Engineer: The target is a DUF4397 domain-containing protein from Lachnospiraceae: MMDFDQEDYGLIADSEEERSIGPFARVRFMHAASGYGPMNIHVDDLAVNQLNFGTASTFATIPDGFAMVTISSSRMPRVALIRRNMLFPAGSVLTAVIVNSPDGLDLKLIPEL

The starting nanobody, numbered sequentially along the chain, is: QVQLVESGGGLVQAGGSLRLSCAASGSISSENFMGWYRQAPGKQRELVALIDIDGETEYADSVKGRFTISRDNAKNTVYLQMNSLKPEDTAVYYCRHGEYIGAVYYAYWGQGTQVTVSS

The predicted pose of the binder on its target:
């Protein structure tokens, strides 16, 4: 029986998984750190600029695995306020939330699905 | 490692001015930032102002226009000029020095200096 309900999108292109797609993660950023101005975020080649307090970016697709996350104030863009090597599991959908902490700022990864 | 020494706190009447100083000594990287946080009794520590080595600044909205942060890189000293002080500015003010060496974050805090603004 040809069953369209098998929702394993990777299986129909098994020979192409190594060329067209490696495992990916999807991430967005949310600025929830009161008292701070707009933020700039970098994850390898991904850039989010001028992320305002109380807002979230759109989702971006990044390779799975470890990536360096750098967050700065848009008003002090050359200095990292957070620089952290973070794990992005294959197939994950994450919201990374910038929050206040006793040391100023923290970054928390929250799975969406 | 970095050591921080604050000075300049005290008691002042509303509308008055104070100038805080924080001298940093020890091993200081070129990717540092310095600044001030404050904590009132029963409240969380909150940002007041930050300044990087290039002199770019960040201010909390509650102090913008009244407080000015500056630094003297030759002395590794940061200053906070506080004008038009209000009773809600009463808090312990902590000097902060933060830097990354690679992915490792090194955060240093001073012991705090009390600022009390009477009505």

Analyst: All structures and binding effects discussed here are predicted rather than measured.

Engineer: What does Glu58Gln in the binder's CDR2 do?

Analyst: It scores far below the starting design. Glu58 forms a salt bridge with the target's Arg75, hydrogen bonds to its Ser73 and Gly37 backbone, and rests against its Met76. With glutamine, no reliable binding arrangement emerges. The two side chains are similar in size, which suggests that the negatively charged carboxylate matters here.

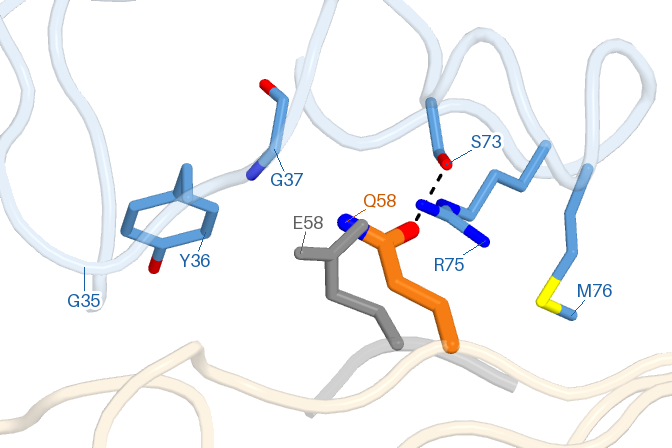
Glu58Gln is shown near target Gly37, Ser73, Arg75 and Met76, with the old side chain gray, the new one orange and target residues blue. Here and below, any dashes link polar atoms that lie close in one sampled model; the text counts only contacts that most of the models share.

Engineer: How about Leu50His+Arg96Ser, in CDR2 and CDR3?

Analyst: The pair is computed to be strongly unfavorable. Leu50 makes a hydrophobic contact with target Met76, and Arg96 hydrogen bonds to the backbone of target Asp103. The mutant cannot be placed with confidence. Histidine may be too polar, or serine too short, but their effects can't be separated.

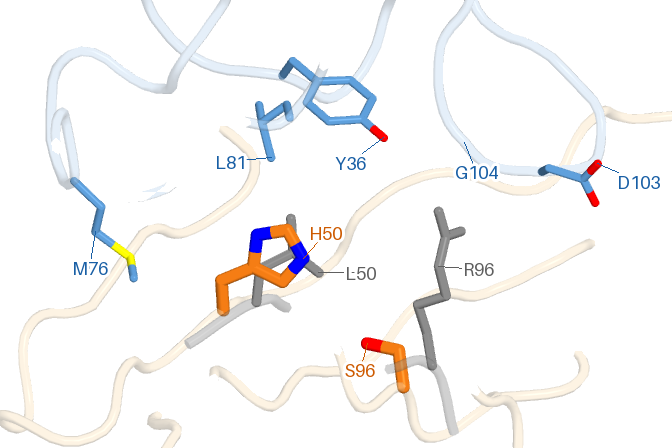
Leu50His+Arg96Ser is shown with target Tyr36, Met76, Leu81 and Asp103.

Engineer: And Leu50Pro+Glu56Arg, both in CDR2?

Analyst: This mutant scores far below the start. Both original residues lie against target Met76, and without them the complex is uncertain. Proline could distort the binder's backbone, while arginine would bring positive charge toward the target's Arg75 and Arg78. Either might be responsible.

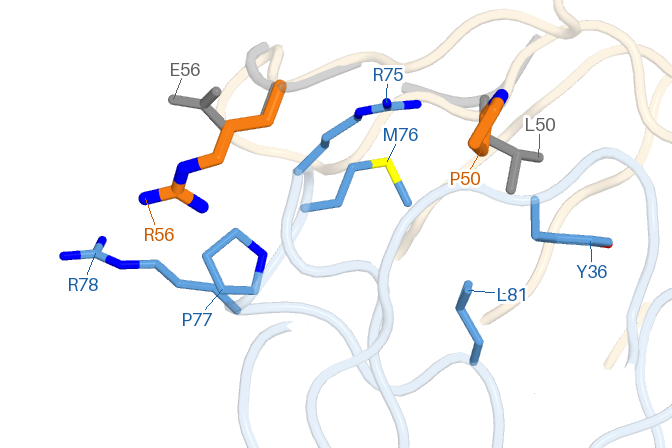
Leu50Pro+Glu56Arg is overlaid on the earlier design's pose, near target Arg75, Met76 and Arg78.

Engineer: What happens with Glu31Asp in CDR1?

Analyst: It is computed to be unfavorable relative to the start. Glu31 forms a salt bridge with target Arg83, whereas Asp31 keeps no lasting contact with the target. Aspartate has the same charge but is one methylene shorter, so it probably lacks the reach.

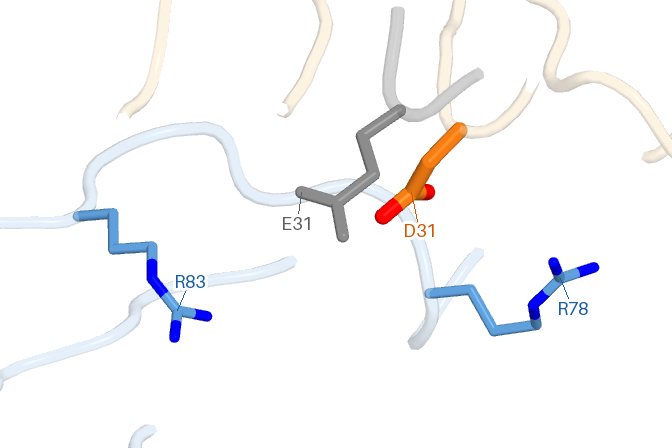
Glu31Asp appears with target Arg78 and Arg83.

Engineer: And Glu31Tyr at the same position?

Analyst: That scores far below the start, and no dependable complex is predicted. Tyrosine is long, but its neutral ring cannot form the salt bridge to target Arg83. Taken with aspartate, it suggests that this position needs both charge and length.

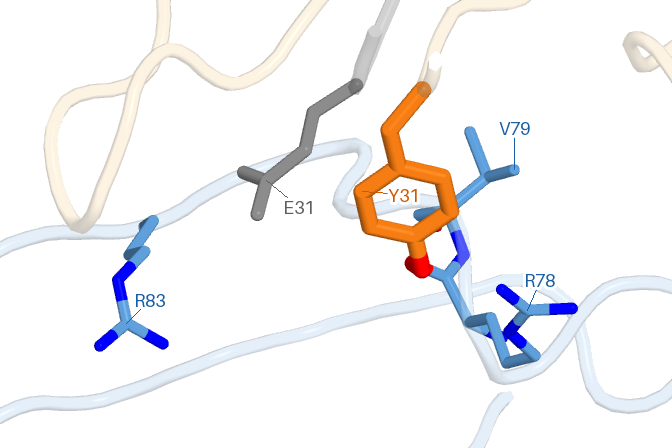
Glu31Tyr is drawn beside target Arg78, Val79 and Arg83.

Engineer: What about Ala103Val+Tyr105Ser in CDR3?

Analyst: The mutant scores above the start and becomes the current lead, so both swaps carry forward. Neither original residue touches the target consistently. The binder's Val103 now sits against target Met68, while Ser105 still has no regular partner. The added hydrophobic contact is a plausible explanation, though removing the tyrosine could also contribute.

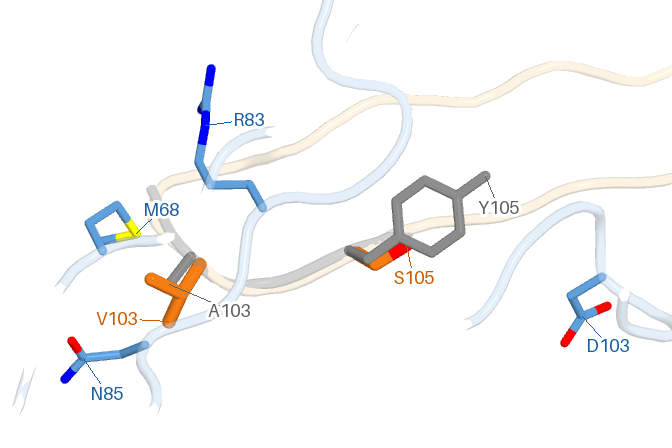
Ala103Val+Tyr105Ser is shown with target Met68, Arg83, Asn85 and Asp103.

Engineer: On that background, how does Leu50Arg+Tyr100Met fare?

Analyst: It is computed to be highly unfavorable. In the current lead, CDR3's Tyr100 lies along target Ala80, Leu81, Ile82 and Arg83, hydrogen bonding to the backbone at Leu81 and Arg83. Methionine has neither its ring nor its hydroxyl, and Arg50 would put a charge where leucine meets target Met76. Both could hurt, but the mutant's placement is too uncertain to tell.

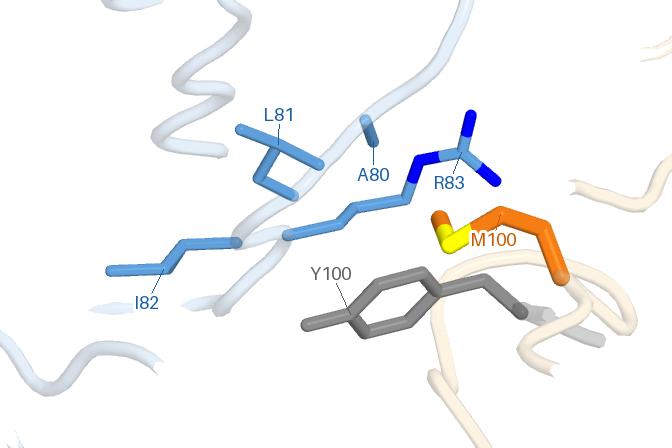
Tyr100Met is superimposed on the earlier design's pose, beside target Ala80, Leu81, Ile82 and Arg83.

Engineer: What does Glu56Tyr do in CDR2?

Analyst: It scores about level with the current lead, which stays in place. In that design, Glu56 touches target Met76 and also forms a salt bridge with target Arg78. Tyrosine keeps the methionine contact but drops the bridge, and the binder's Glu58 loses its hydrogen bond to target Gly37. Packing may therefore matter more than negative charge at position 56.

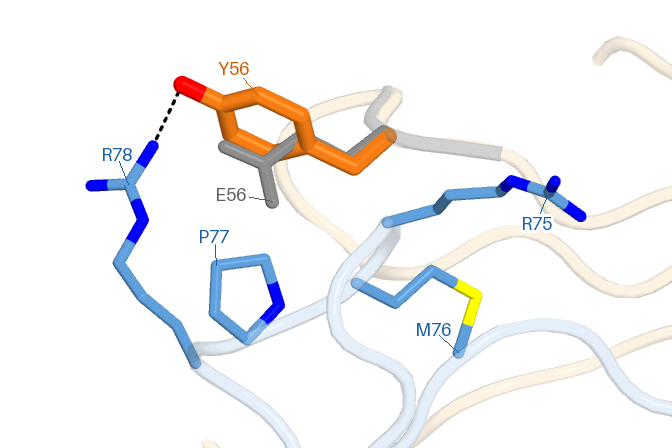
Glu56Tyr appears among target Arg75, Met76, Pro77 and Arg78.

Engineer: What about Leu50Tyr by itself?

Analyst: It scores far below the current lead, with no convincing bound arrangement. Leucine offers target Met76 a compact, nonpolar surface. Tyrosine's longer, rigid ring and hydroxyl probably fit that space poorly.

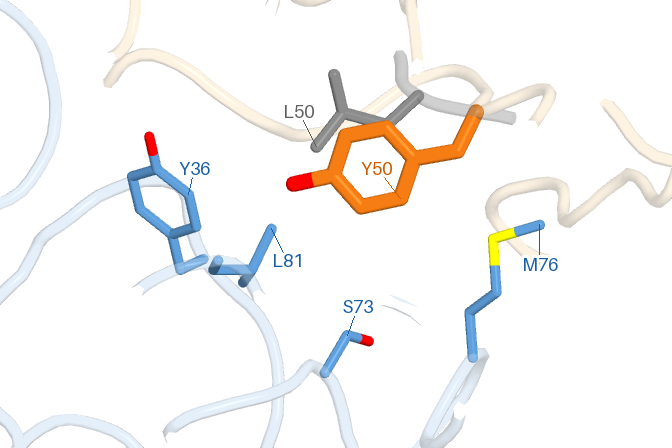
Leu50Tyr is shown near target Tyr36, Ser73, Met76 and Leu81.

Engineer: And Leu50Gln?

Analyst: This swap is also computed to be strongly unfavorable, and it leaves the complex unresolved. Glutamine is closer to leucine in size, but would present a polar amide to target Met76. The two single swaps suggest that both shape and hydrophobicity count here.

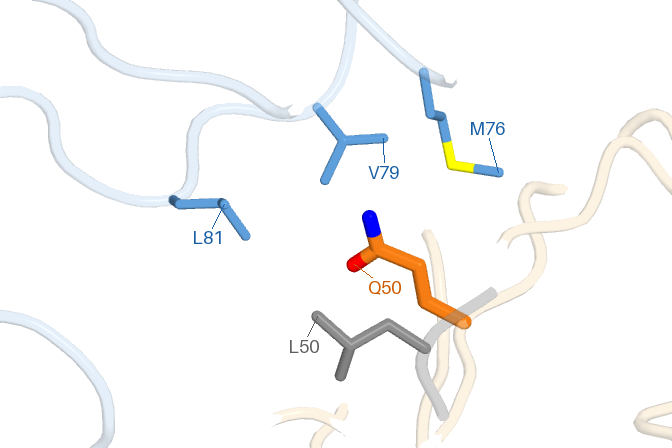
Leu50Gln is drawn with target Met76, Val79 and Leu81.

Engineer: How does Asp52Val+Tyr100Ile compare?

Analyst: It scores far below the current lead. CDR2's Asp52 normally rests on target Val79, next to the stretch covered by the binder's Tyr100. Both replacements are branched and nonpolar, so they may fit badly, and neither side chain can hydrogen bond. Without a trustworthy complex, the contacts don't reveal which matters more.

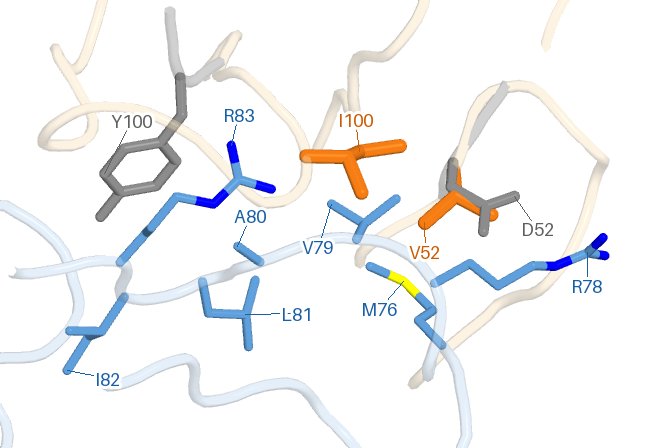
Asp52Val+Tyr100Ile is overlaid on the earlier design's pose, along target Val79 through Arg83.

Engineer: What happens with Thr57Gln in CDR2?

Analyst: It is computed to be very unfavorable. Thr57 only grazes target Arg75 and Met76, and Gln57 just brushes that arginine. Elsewhere, the binder's Tyr100 loses its contact with target Ile82 and its hydrogen bond to the backbone of target Arg83. The local contacts don't explain so large an effect, but the swap may shift how the binder sits.

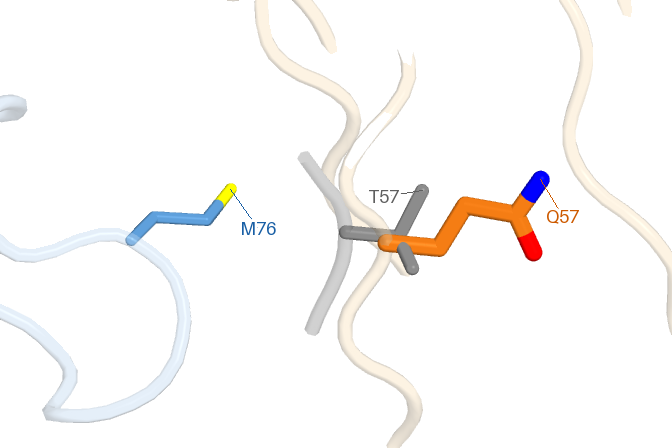
Thr57Gln is shown beside target Met76.

Engineer: And Asp54His in the same loop?

Analyst: That swap is computed to be favorable, and the mutant becomes the current lead. Asp54 both lies against target Arg78 and forms a salt bridge with it. Histidine keeps the contact without the bridge, and the binder's Leu50 now also reaches target Leu81. An imidazole ring can stack against arginine, which, along with the extra hydrophobic contact, may outweigh the lost charge pair.

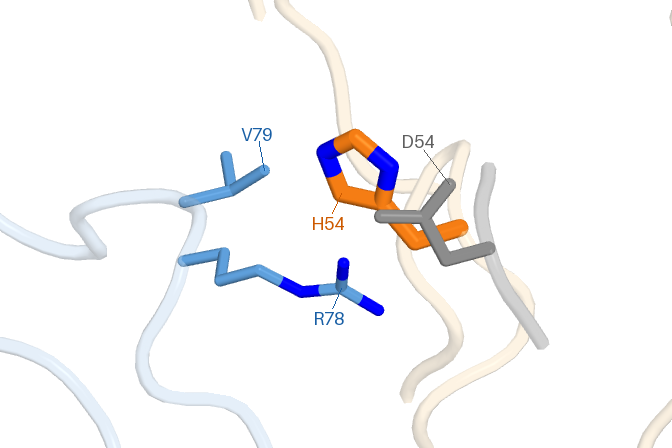
Asp54His appears with target Arg78 and Val79.

Engineer: From there, what about His54Trp+Gly102Trp?

Analyst: The pair scores far below the current lead. His54 contacts target Arg78, while CDR3's Gly102 hydrogen bonds through its backbone to target Arg83. The mutant has no well-defined position on the target. Either bulky indole could crowd the interface, and losing glycine may also restrict the loop.

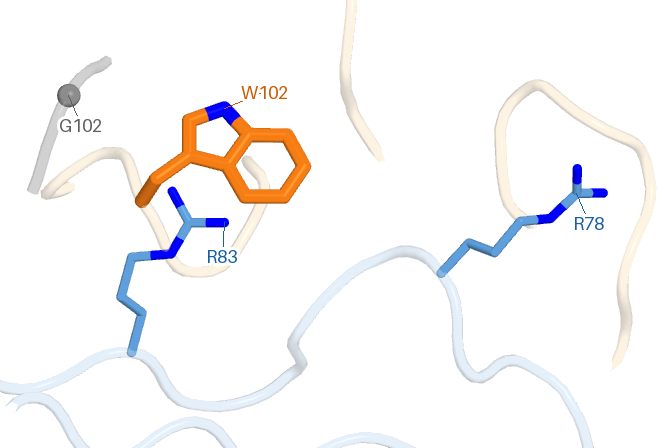
Gly102Trp is superimposed on the earlier design's pose, with target Arg78 and Arg83.

Engineer: How about Arg96Met+Gly102Ser, both in CDR3?

Analyst: Together they are computed to be strongly unfavorable. Met96 loses arginine's hydrogen bond to the backbone of target Asp103, and Ser102 merely skims target Arg83 where glycine bonded to it. The binder's Ser105 gains a hydrogen bond to that arginine's backbone, but Leu50's packing and Tyr100's hydrogen bond with target Leu81 both disappear. One new bond apparently cannot offset these losses, which can't be assigned to either swap alone.

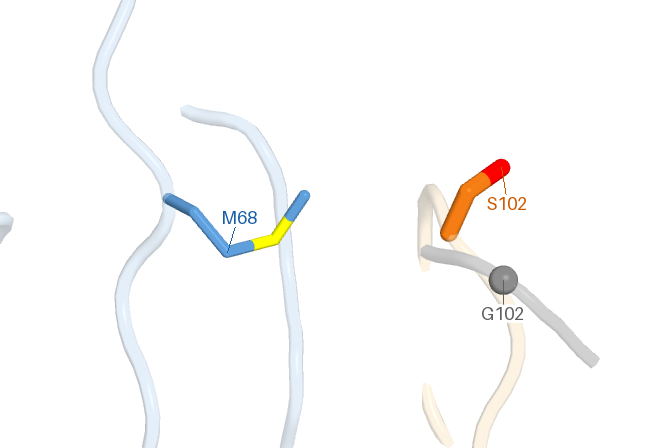
Gly102Ser is shown near target Met68, with the old binder overlaid on the new pose.

Engineer: And Asp52Trp+Tyr100Met?

Analyst: This mutant scores far below the current lead. In that design, the binder's Asp52 sits against target Met76 and Val79, while its Tyr100 rests on target Ala80 and Arg83 and hydrogen bonds to the target backbone at Ala80 and Leu81. After the swaps, the bound arrangement is unclear. Tryptophan may be too large for aspartate's place, and methionine again removes the aromatic ring and hydroxyl, but neither effect is isolated.

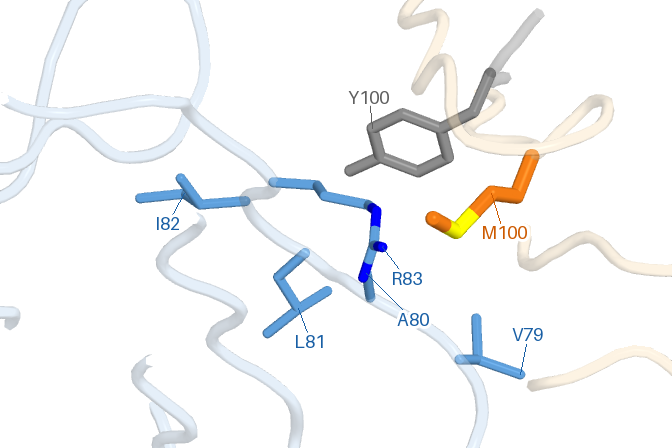
Tyr100Met is drawn alongside target Val79, Ala80, Leu81, Ile82 and Arg83.

Engineer: What does Ile53Arg+Ile101Pro do, in CDR2 and CDR3?

Analyst: It scores below the current lead. Neither position holds a steady target contact before or after, yet other contacts change. The binder's Tyr100 gains contact with target Val79, and Ser105 bonds to the backbone of target Arg83. Meanwhile, Glu31 loses its salt bridge, Leu50 its contact with target Leu81, and Tyr100 its hydrogen bond there. The effect seems indirect, perhaps through altered loop shape.

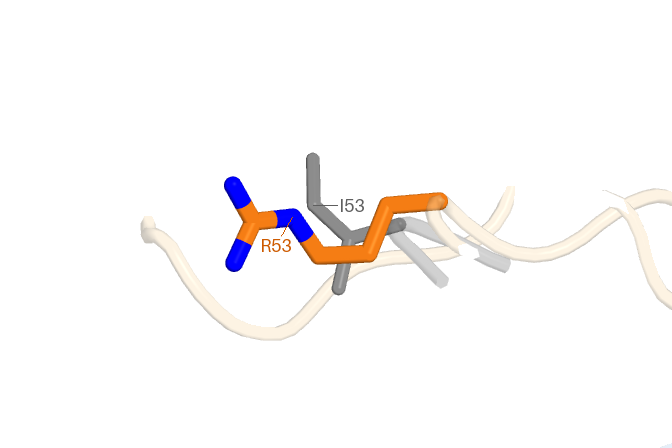
Ile53Arg is shown with no target residue near enough to draw.

Engineer: Which design is best overall?

Analyst: The one carrying Asp54His+Ala103Val+Tyr105Ser, which scores far above the start and has a confidently predicted interface. Its sequence is: QVQLVESGGGLVQAGGSLRLSCAASGSISSENFMGWYRQAPGKQRELVALIDIHGETEYADSVKGRFTISRDNAKNTVYLQMNSLKPEDTAVYYCRHGEYIGVVSYAYWGQGTQVTVSS

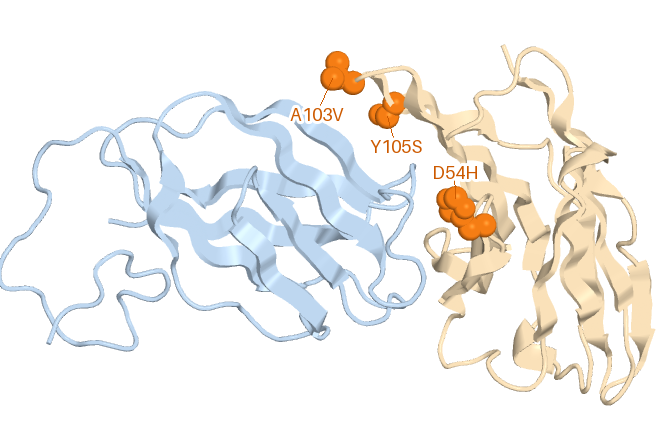
The whole final complex has the target in pale blue and the binder in pale orange, with the side chains changed by Asp54His+Ala103Val+Tyr105Ser as orange spheres.

Engineer: So what does this target want from a binder?

Analyst: The predictions favor close packing over target Met76, Val79 and Leu81, supplied by the binder's Phe33, Leu50 and Asp52. Position 50 appears to need a compact, nonpolar side chain, since tyrosine and glutamine each score far below leucine. Around that patch, glutamate is preferred at 31, where it reaches target Arg83, and at 58, where it hydrogen bonds to target Ser73 and Gly37. Histidine at 54 is favored over aspartate against target Arg78, while position 56 accepts glutamate or tyrosine.

In CDR3, the favored designs keep aromatic Tyr100 along target Ala80 to Arg83, small Gly102 beside that arginine, and Arg96 bonding to the backbone of target Asp103, although these residues change only in paired swaps. Val103 against target Met68 is favored together with Ser105. The framework's Tyr37, Leu47 and Trp109 also touch the target, but no mutant tests them.

The predictions argue against shortening or neutralizing Glu31, neutralizing Glu58, and putting polar or bulky groups at 50. They also suggest caution at the interface's edge, where even Thr57Gln carries a large computed cost.